# Side-chain replacements in a nanobody against a PPPDE domain-containing protein

The target was a PPPDE domain-containing protein from Orbiliaceae.

Target sequence: MKYNYLYIAVYAPQEGNFYHWALSFETETGIYNFEVIGQSPNYDYYKHISRTPPEGNHAGFIKKYLVAEIDRRDVKDVIRFFEDEAELRKDILEWNCQDFCLESLEELKDRELISGEDEYYEEGVEEAKEYYGPA

Starting nanobody, numbered sequentially rather than by an antibody scheme: EVQLVESGGGLVQAGGSLRLSCAASGFTFRTNVMDWYRQAPGKQRVVVASIYPNGGTIYSNSVKGRFTISRDNAKNTVYLQMNSLKPEDTAVYYCAAKLYGRRPGFTYYWGQGTQVTVSS

Predicted structure:
């Protein structure tokens, strides 16, 4: 049996002092990493999608936390959300890569593409929040 | 219902200290970011300090070294220790929580504010 799994992947800080977060989506046909990458001092963020395993996506990989199991029927809708609809909040102070991950998870819940009632969601998000903030 | 209640504001001489408190309820306090903002007369509300669930803190340049944000998860309370106060610190201070809910993105919840006035 094959399931599609969504994780929060956590890395040491890349630019600045915050732990870097990405959403890593393991699908039957490969891996997608969804993230925003920012540059100091202007906090000019851009959306980035890659296909490498999360352990090699950035230097300083710490851990990944399972947050959702995705129904095969919903895989394309999840990918399309990140490609076409997920937006950067450049007009909001203190918005960063961690906020991107949390906002995206809430949006996927609102679209019923993941369930906030899954044991994975509550436990995975709570555990990832050990790294929520600066290093 | 999310509630944030600030206390500890008042009138203080320049160079003095105050400690603000914010009691929070209606959400899981331990796992959410808590902020202090301030709004001086005729100015926009701006962030002063933030404290993250991992204990990490961020300060605006204007208060760094003088103000300390802290939290007590057992009491669902966030604090702002304000030392070496200056007249330019005069503002209404707001406690804020950034919460992710059923709406896209996040929502800030605000307290009513507490007045801090620093006399020269």

All structures and binding effects described here were computed, not measured.

## Step 1: I58D

Binder I58, in CDR2, rested against target F18. Its replacement with aspartate was predicted to diminish binding, so the starting design remained the running best. The variant could not be placed reliably on the target, which left the cause unclear.

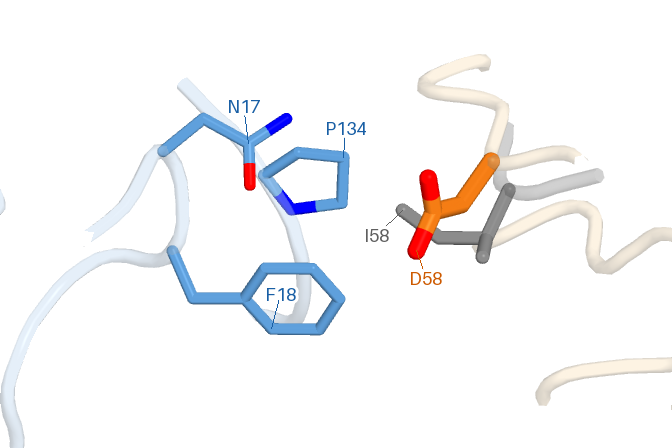
I58D is shown with the old side chain in gray, the new one in orange, and target N17, F18 and P134 in blue. The close-ups each come from a single predicted structure, whose polar contacts are dashed; the description keeps to bonds found in a majority of the models.

## Step 2: K98I

Isoleucine replaced binder K98, a CDR3 residue that formed a salt bridge with target D99. Predicted binding diminished, and lysine was kept. No dependable model of the complex emerged, but a branched hydrocarbon probably suited this acidic patch less well than a long, positive side chain.

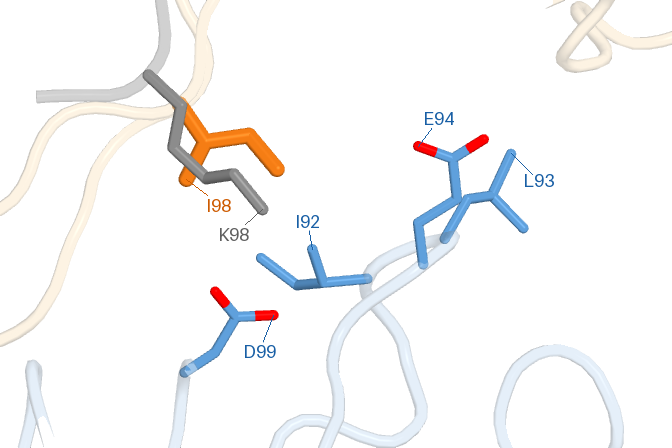
K98I is shown with target I92, L93, E94 and D99.

## Step 3: R103L

Binder R103, in CDR3, only grazed target D110. Leucine here was predicted to leave binding about the same and was not adopted.

L103 made no lasting contact. Elsewhere, binder N54 gained a backbone-to-backbone hydrogen bond with target Y132, while binder F106 lost its packing against target E103. The arginine had apparently contributed little.

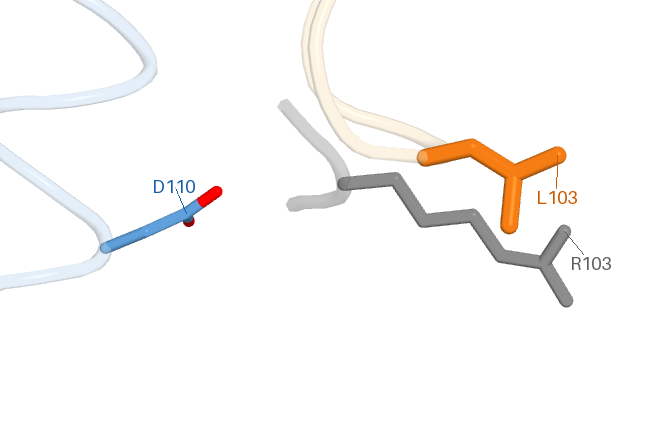
R103L is shown beside target D110.

## Step 4: K98R and Y100W

Two CDR3 replacements came together. Arginine replaced binder K98, the salt-bridge partner of target D99. Tryptophan replaced binder Y100, which hydrogen-bonded to target D99 and lay against L102, E103 and E106. The pair was predicted to boost binding, and the variant became the running best.

R98 packed against target E94, and W100 covered target D99, L102 and E103. The salt bridge and hydrogen bond to D99 disappeared, as did the contact between binder F106 and target E103. The broad indole ring may have fitted the target helix well enough to compensate, but neither replacement was tested alone.

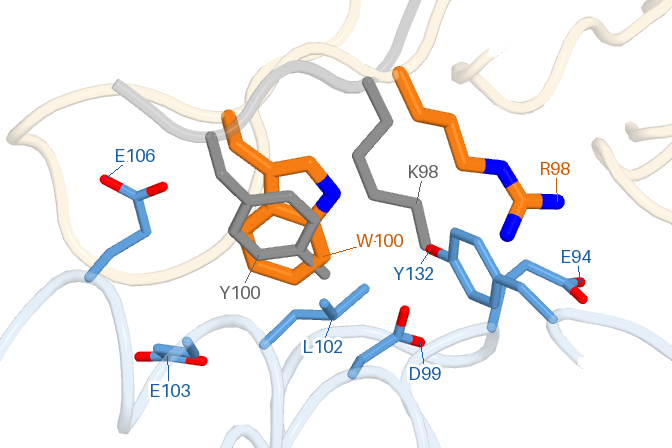
K98R and Y100W are shown with target E94, D99, L102, E103, E106 and Y132.

## Step 5: N32D

Binder N32, in CDR1, had no persistent contact with the target. Changing it to aspartate was predicted to diminish binding sharply, and asparagine stayed. The variant's placement was uncertain, so contacts offered no explanation. Added negative charge may have been unfavorable near an acidic surface, or the amide may have supported the loop's shape.

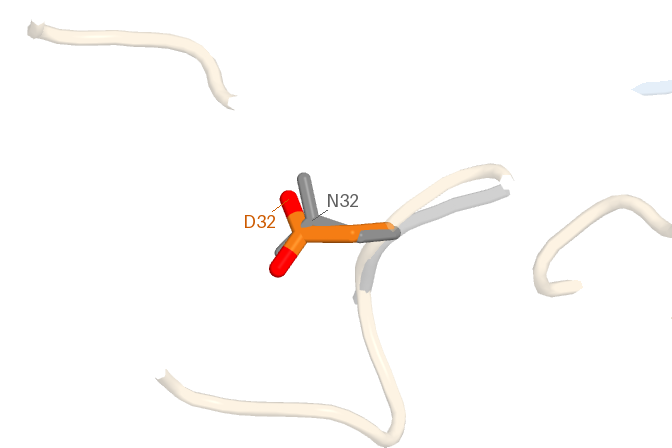
N32D is shown with no target residue close enough to draw.

## Step 6: Y108N

Asparagine replaced binder Y108, a CDR3 residue that brushed target E94. Computed binding diminished, and the replacement was dropped. N108 had no steady partner on the target. The larger ring may have helped by reaching the edge of the site or by bracing CDR3.

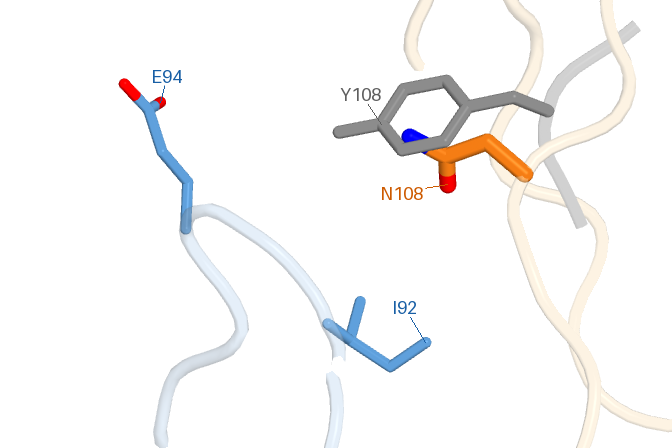
Y108N is shown with target I92 and E94.

## Step 7: T31Y and N54Q

Binder T31, in CDR1, lightly touched target E126 and K129, while binder N54, in CDR2, hydrogen-bonded to the backbone of target P134. Replacing them with tyrosine and glutamine, respectively, was predicted to diminish binding greatly. Neither was kept.

No reliable binding arrangement was found. Both side chains had grown, making crowding plausible, though either could have been responsible.

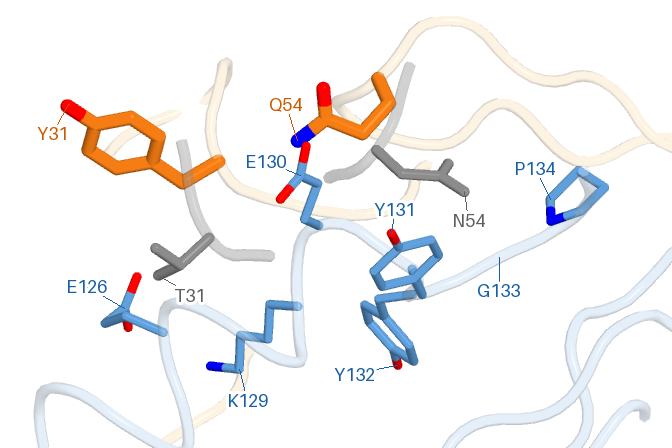
T31Y and N54Q are shown with target E126 and K129 through P134.

## Step 8: N54S

Binder N54, with its hydrogen bond to the target P134 backbone, was shortened to serine. Predicted binding was essentially unchanged, and the running best retained asparagine.

S54 packed against target Y131 and G133, hydrogen-bonded to the backbones of Y132 and P134, and made a further bond to Y132 through its own backbone. Binder R30 met target E126, and binder R103 formed a salt bridge with target E107, while binder I58 lost contact with target P134. A richer set of contacts thus brought no clear benefit, perhaps because polar groups must give up bonds to water to pair with each other.

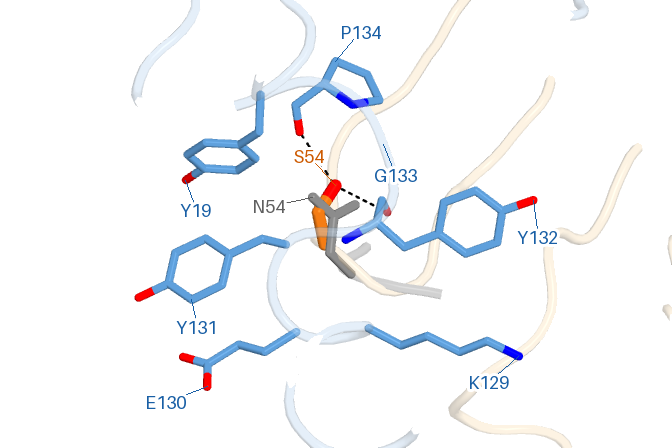
N54S is shown with target Y19 and K129 through P134.

## Step 9: P104E

Glutamate replaced binder P104, a CDR3 residue in marginal contact with target R89 and E103. Modelled binding diminished steeply, so proline remained. The complex was too uncertain to interpret. Losing the proline ring may have loosened the loop, and the new charge may have been repelled by the target's acidic helix.

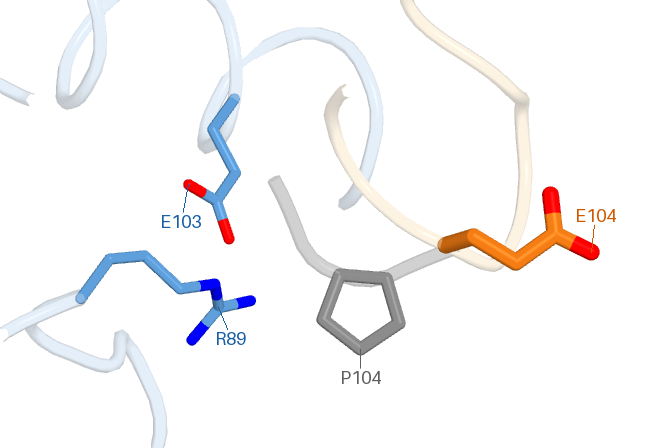
The P104E variant is laid onto the earlier design's pose, beside target R89 and E103.

## Step 10: Y52R

Binder Y52, in CDR2, nestled against target F18, Y132, G133 and P134. Arginine in its place was predicted to diminish binding severely and was discarded. Although no trustworthy pose resulted, a flexible, charged chain was probably a poor substitute for a flat ring among aromatic residues and proline.

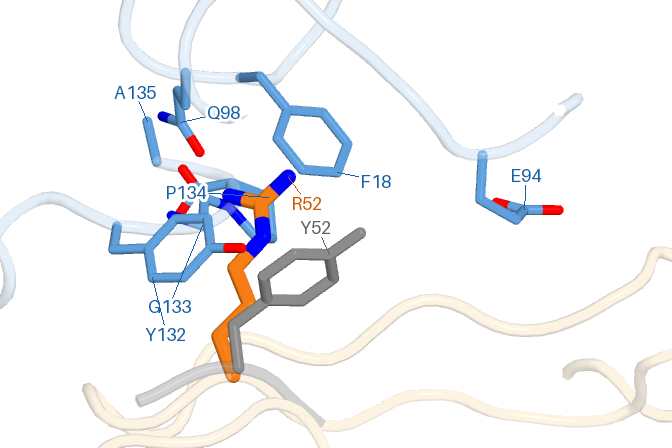
The Y52R variant is overlaid on the earlier design's pose, with target residues including F18, Y132, G133 and P134.

## Step 11: R102Y

Binder R102, in CDR3, made no stable contact with the target. Its replacement with tyrosine was predicted to boost binding, and R102Y joined K98R and Y100W in the running best.

Y102 had no stable target contact either. However, binder framework residues Y37 and V47 gained packing against target L93 and E94, respectively, and binder N54 moved its hydrogen bond from the backbone of target P134 to that of Y132. The effect was presumably indirect, perhaps through a change in loop shape that reseated the nanobody.

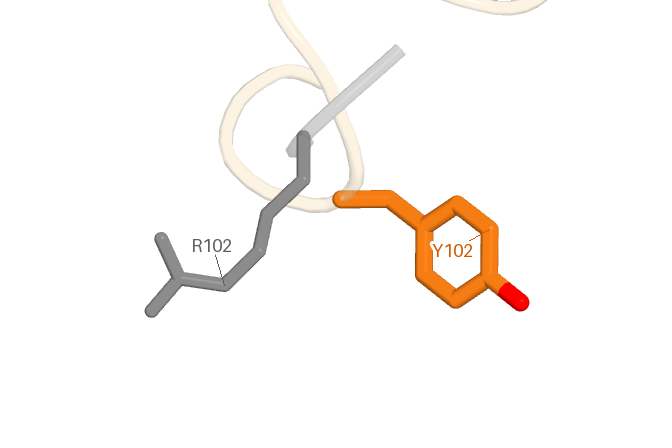
R102Y is shown with the old binder laid onto the new pose and no target residue near enough to draw.

## Step 12: N32D

Aspartate again replaced binder N32, which still lacked a steady target contact, this time alongside Y102. Predicted binding diminished greatly, and the running best stood. As in step 5, the variant had no reliable placement, so effects on charge and on loop shape could not be told apart.

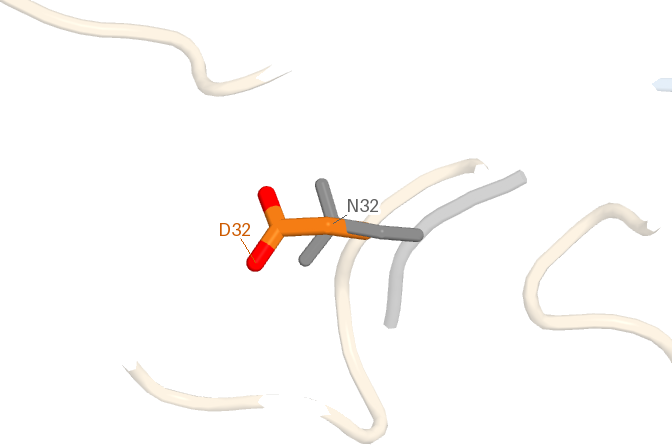
N32D is shown without target residues, as none lay close enough.

## Step 13: N32S and R98K

Serine replaced binder N32, which had no regular target partner, and lysine returned in place of binder R98, which lay against target E94. Together they were predicted to diminish binding sharply, and both were set aside.

S32 made no lasting contact, K98 restored the salt bridge with target D99, and binder W100 gained a hydrogen bond to target Y132. Binder R103 also moved away from the like charge of target R89. However, W100 lost its packing against target E106, and binder P104 lost contact with target E107. Packing along the helix may have outweighed the polar gains, although the loss could not be assigned to either replacement alone.

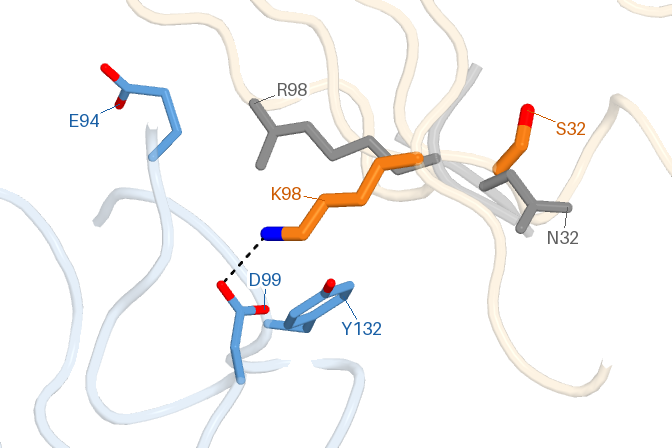
N32S and R98K are shown with target E94, D99 and Y132.

## Step 14: Y52L

Leucine replaced binder Y52, whose ring contacted target F18, Y132, G133 and P134. Computed binding diminished by a wide margin, and tyrosine was retained. The variant could not be positioned with confidence. Taken with Y52R, this suggested that the site favored a broad aromatic face and that hydrophobicity alone was insufficient.

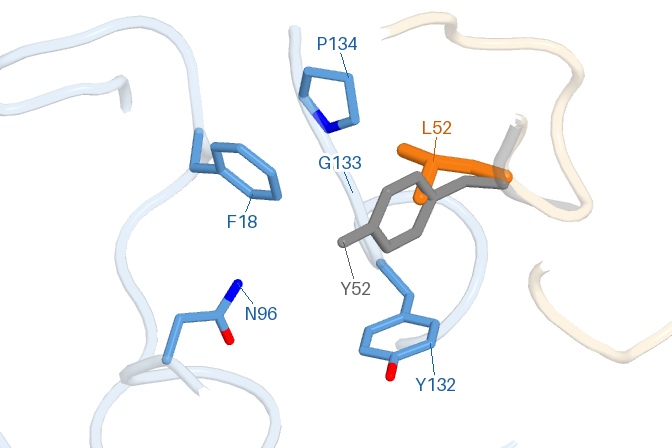
The Y52L variant is laid onto the earlier design's pose, with target F18, N96, Y132, G133 and P134.

## Step 15: P104F and G105Y

In CDR3, binder P104 packed against target E107, and the backbone of binder G105 hydrogen-bonded to target E106. Replacing them with phenylalanine and tyrosine was predicted to diminish binding greatly, so neither was carried forward.

F104 lay against target E106 and D110, and Y105 against target R89 and E103. The backbone hydrogen bond was gone, and binder W100 no longer packed against target D99. Proline and glycine may have allowed a turn that the bulky pair could not reproduce.

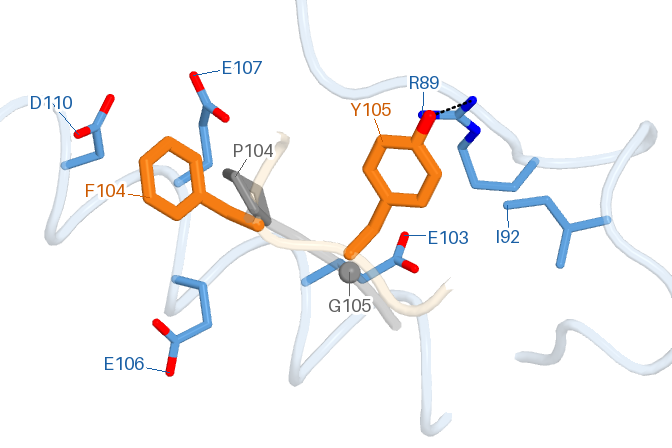
P104F and G105Y are shown with target R89, I92, E103, E106, E107 and D110.

## Step 16: I58D

Binder I58, now touching target F18 and P134, was again replaced with aspartate. The replacement was predicted to boost binding and entered the running best.

D58 kept contact with F18 and formed a hydrogen bond to target N17. The same replacement had diminished predicted binding in step 1, before K98R, Y100W and R102Y were present. Those changes may have positioned the nanobody so that the carboxylate could reach a polar partner.

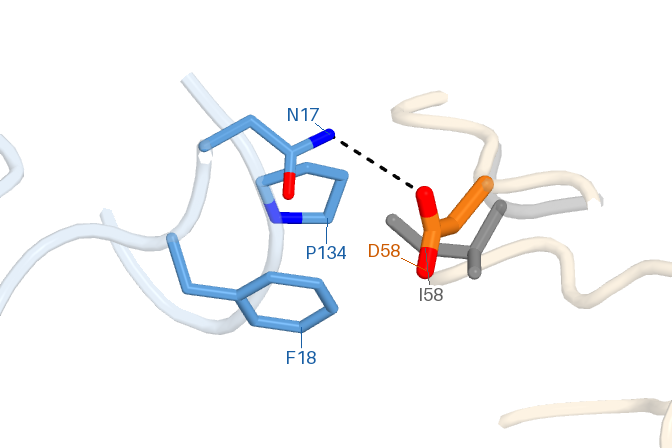
I58D is shown with target N17, F18 and P134.

## The final design and what the target favors

The best design overall carried I58D, K98R, Y100W and R102Y. Together these were predicted to boost binding greatly over the start, and the interface was modelled with moderate confidence.

Final sequence: EVQLVESGGGLVQAGGSLRLSCAASGFTFRTNVMDWYRQAPGKQRVVVASIYPNGGTDYSNSVKGRFTISRDNAKNTVYLQMNSLKPEDTAVYYCAARLWGYRPGFTYYWGQGTQVTVSS

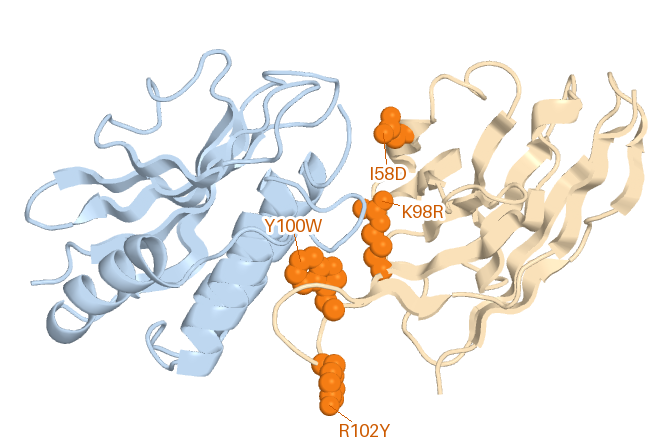
The final complex is shown with the target in pale blue, the binder in pale orange, and the side chains that differ from the start as orange spheres.

The predictions favored aromatic side chains at the main packing sites. Binder Y52 lay against target F18 and Y132 through P134, binder W100 against target D99, L102, E103 and E106, and binder F106 against target I92, W95 and D99. Binder Y37 and Y108 met target L93, while the smaller binder V33 and V47 met target Y132 and E94, respectively.

Around these sites, the models favored binder R98 against target E94 when paired with W100, tyrosine at binder position 102, and the native P104 and G105 beside the target helix. Binder D58, bonded to target N17, helped only with the other accepted replacements present. Binder position 54 accepted either asparagine or serine as a small polar partner for the target backbone, with N54 finally bonding to E130.

The predictions argued against arginine or leucine at binder position 52, isoleucine at 98, asparagine at 108, acidic residues at 32 or 104, and the paired enlargements at 31 and 54 or at 104 and 105. Overall, they favored keeping aromatic packing and the likely loop-shaping residues over simply adding polar contacts.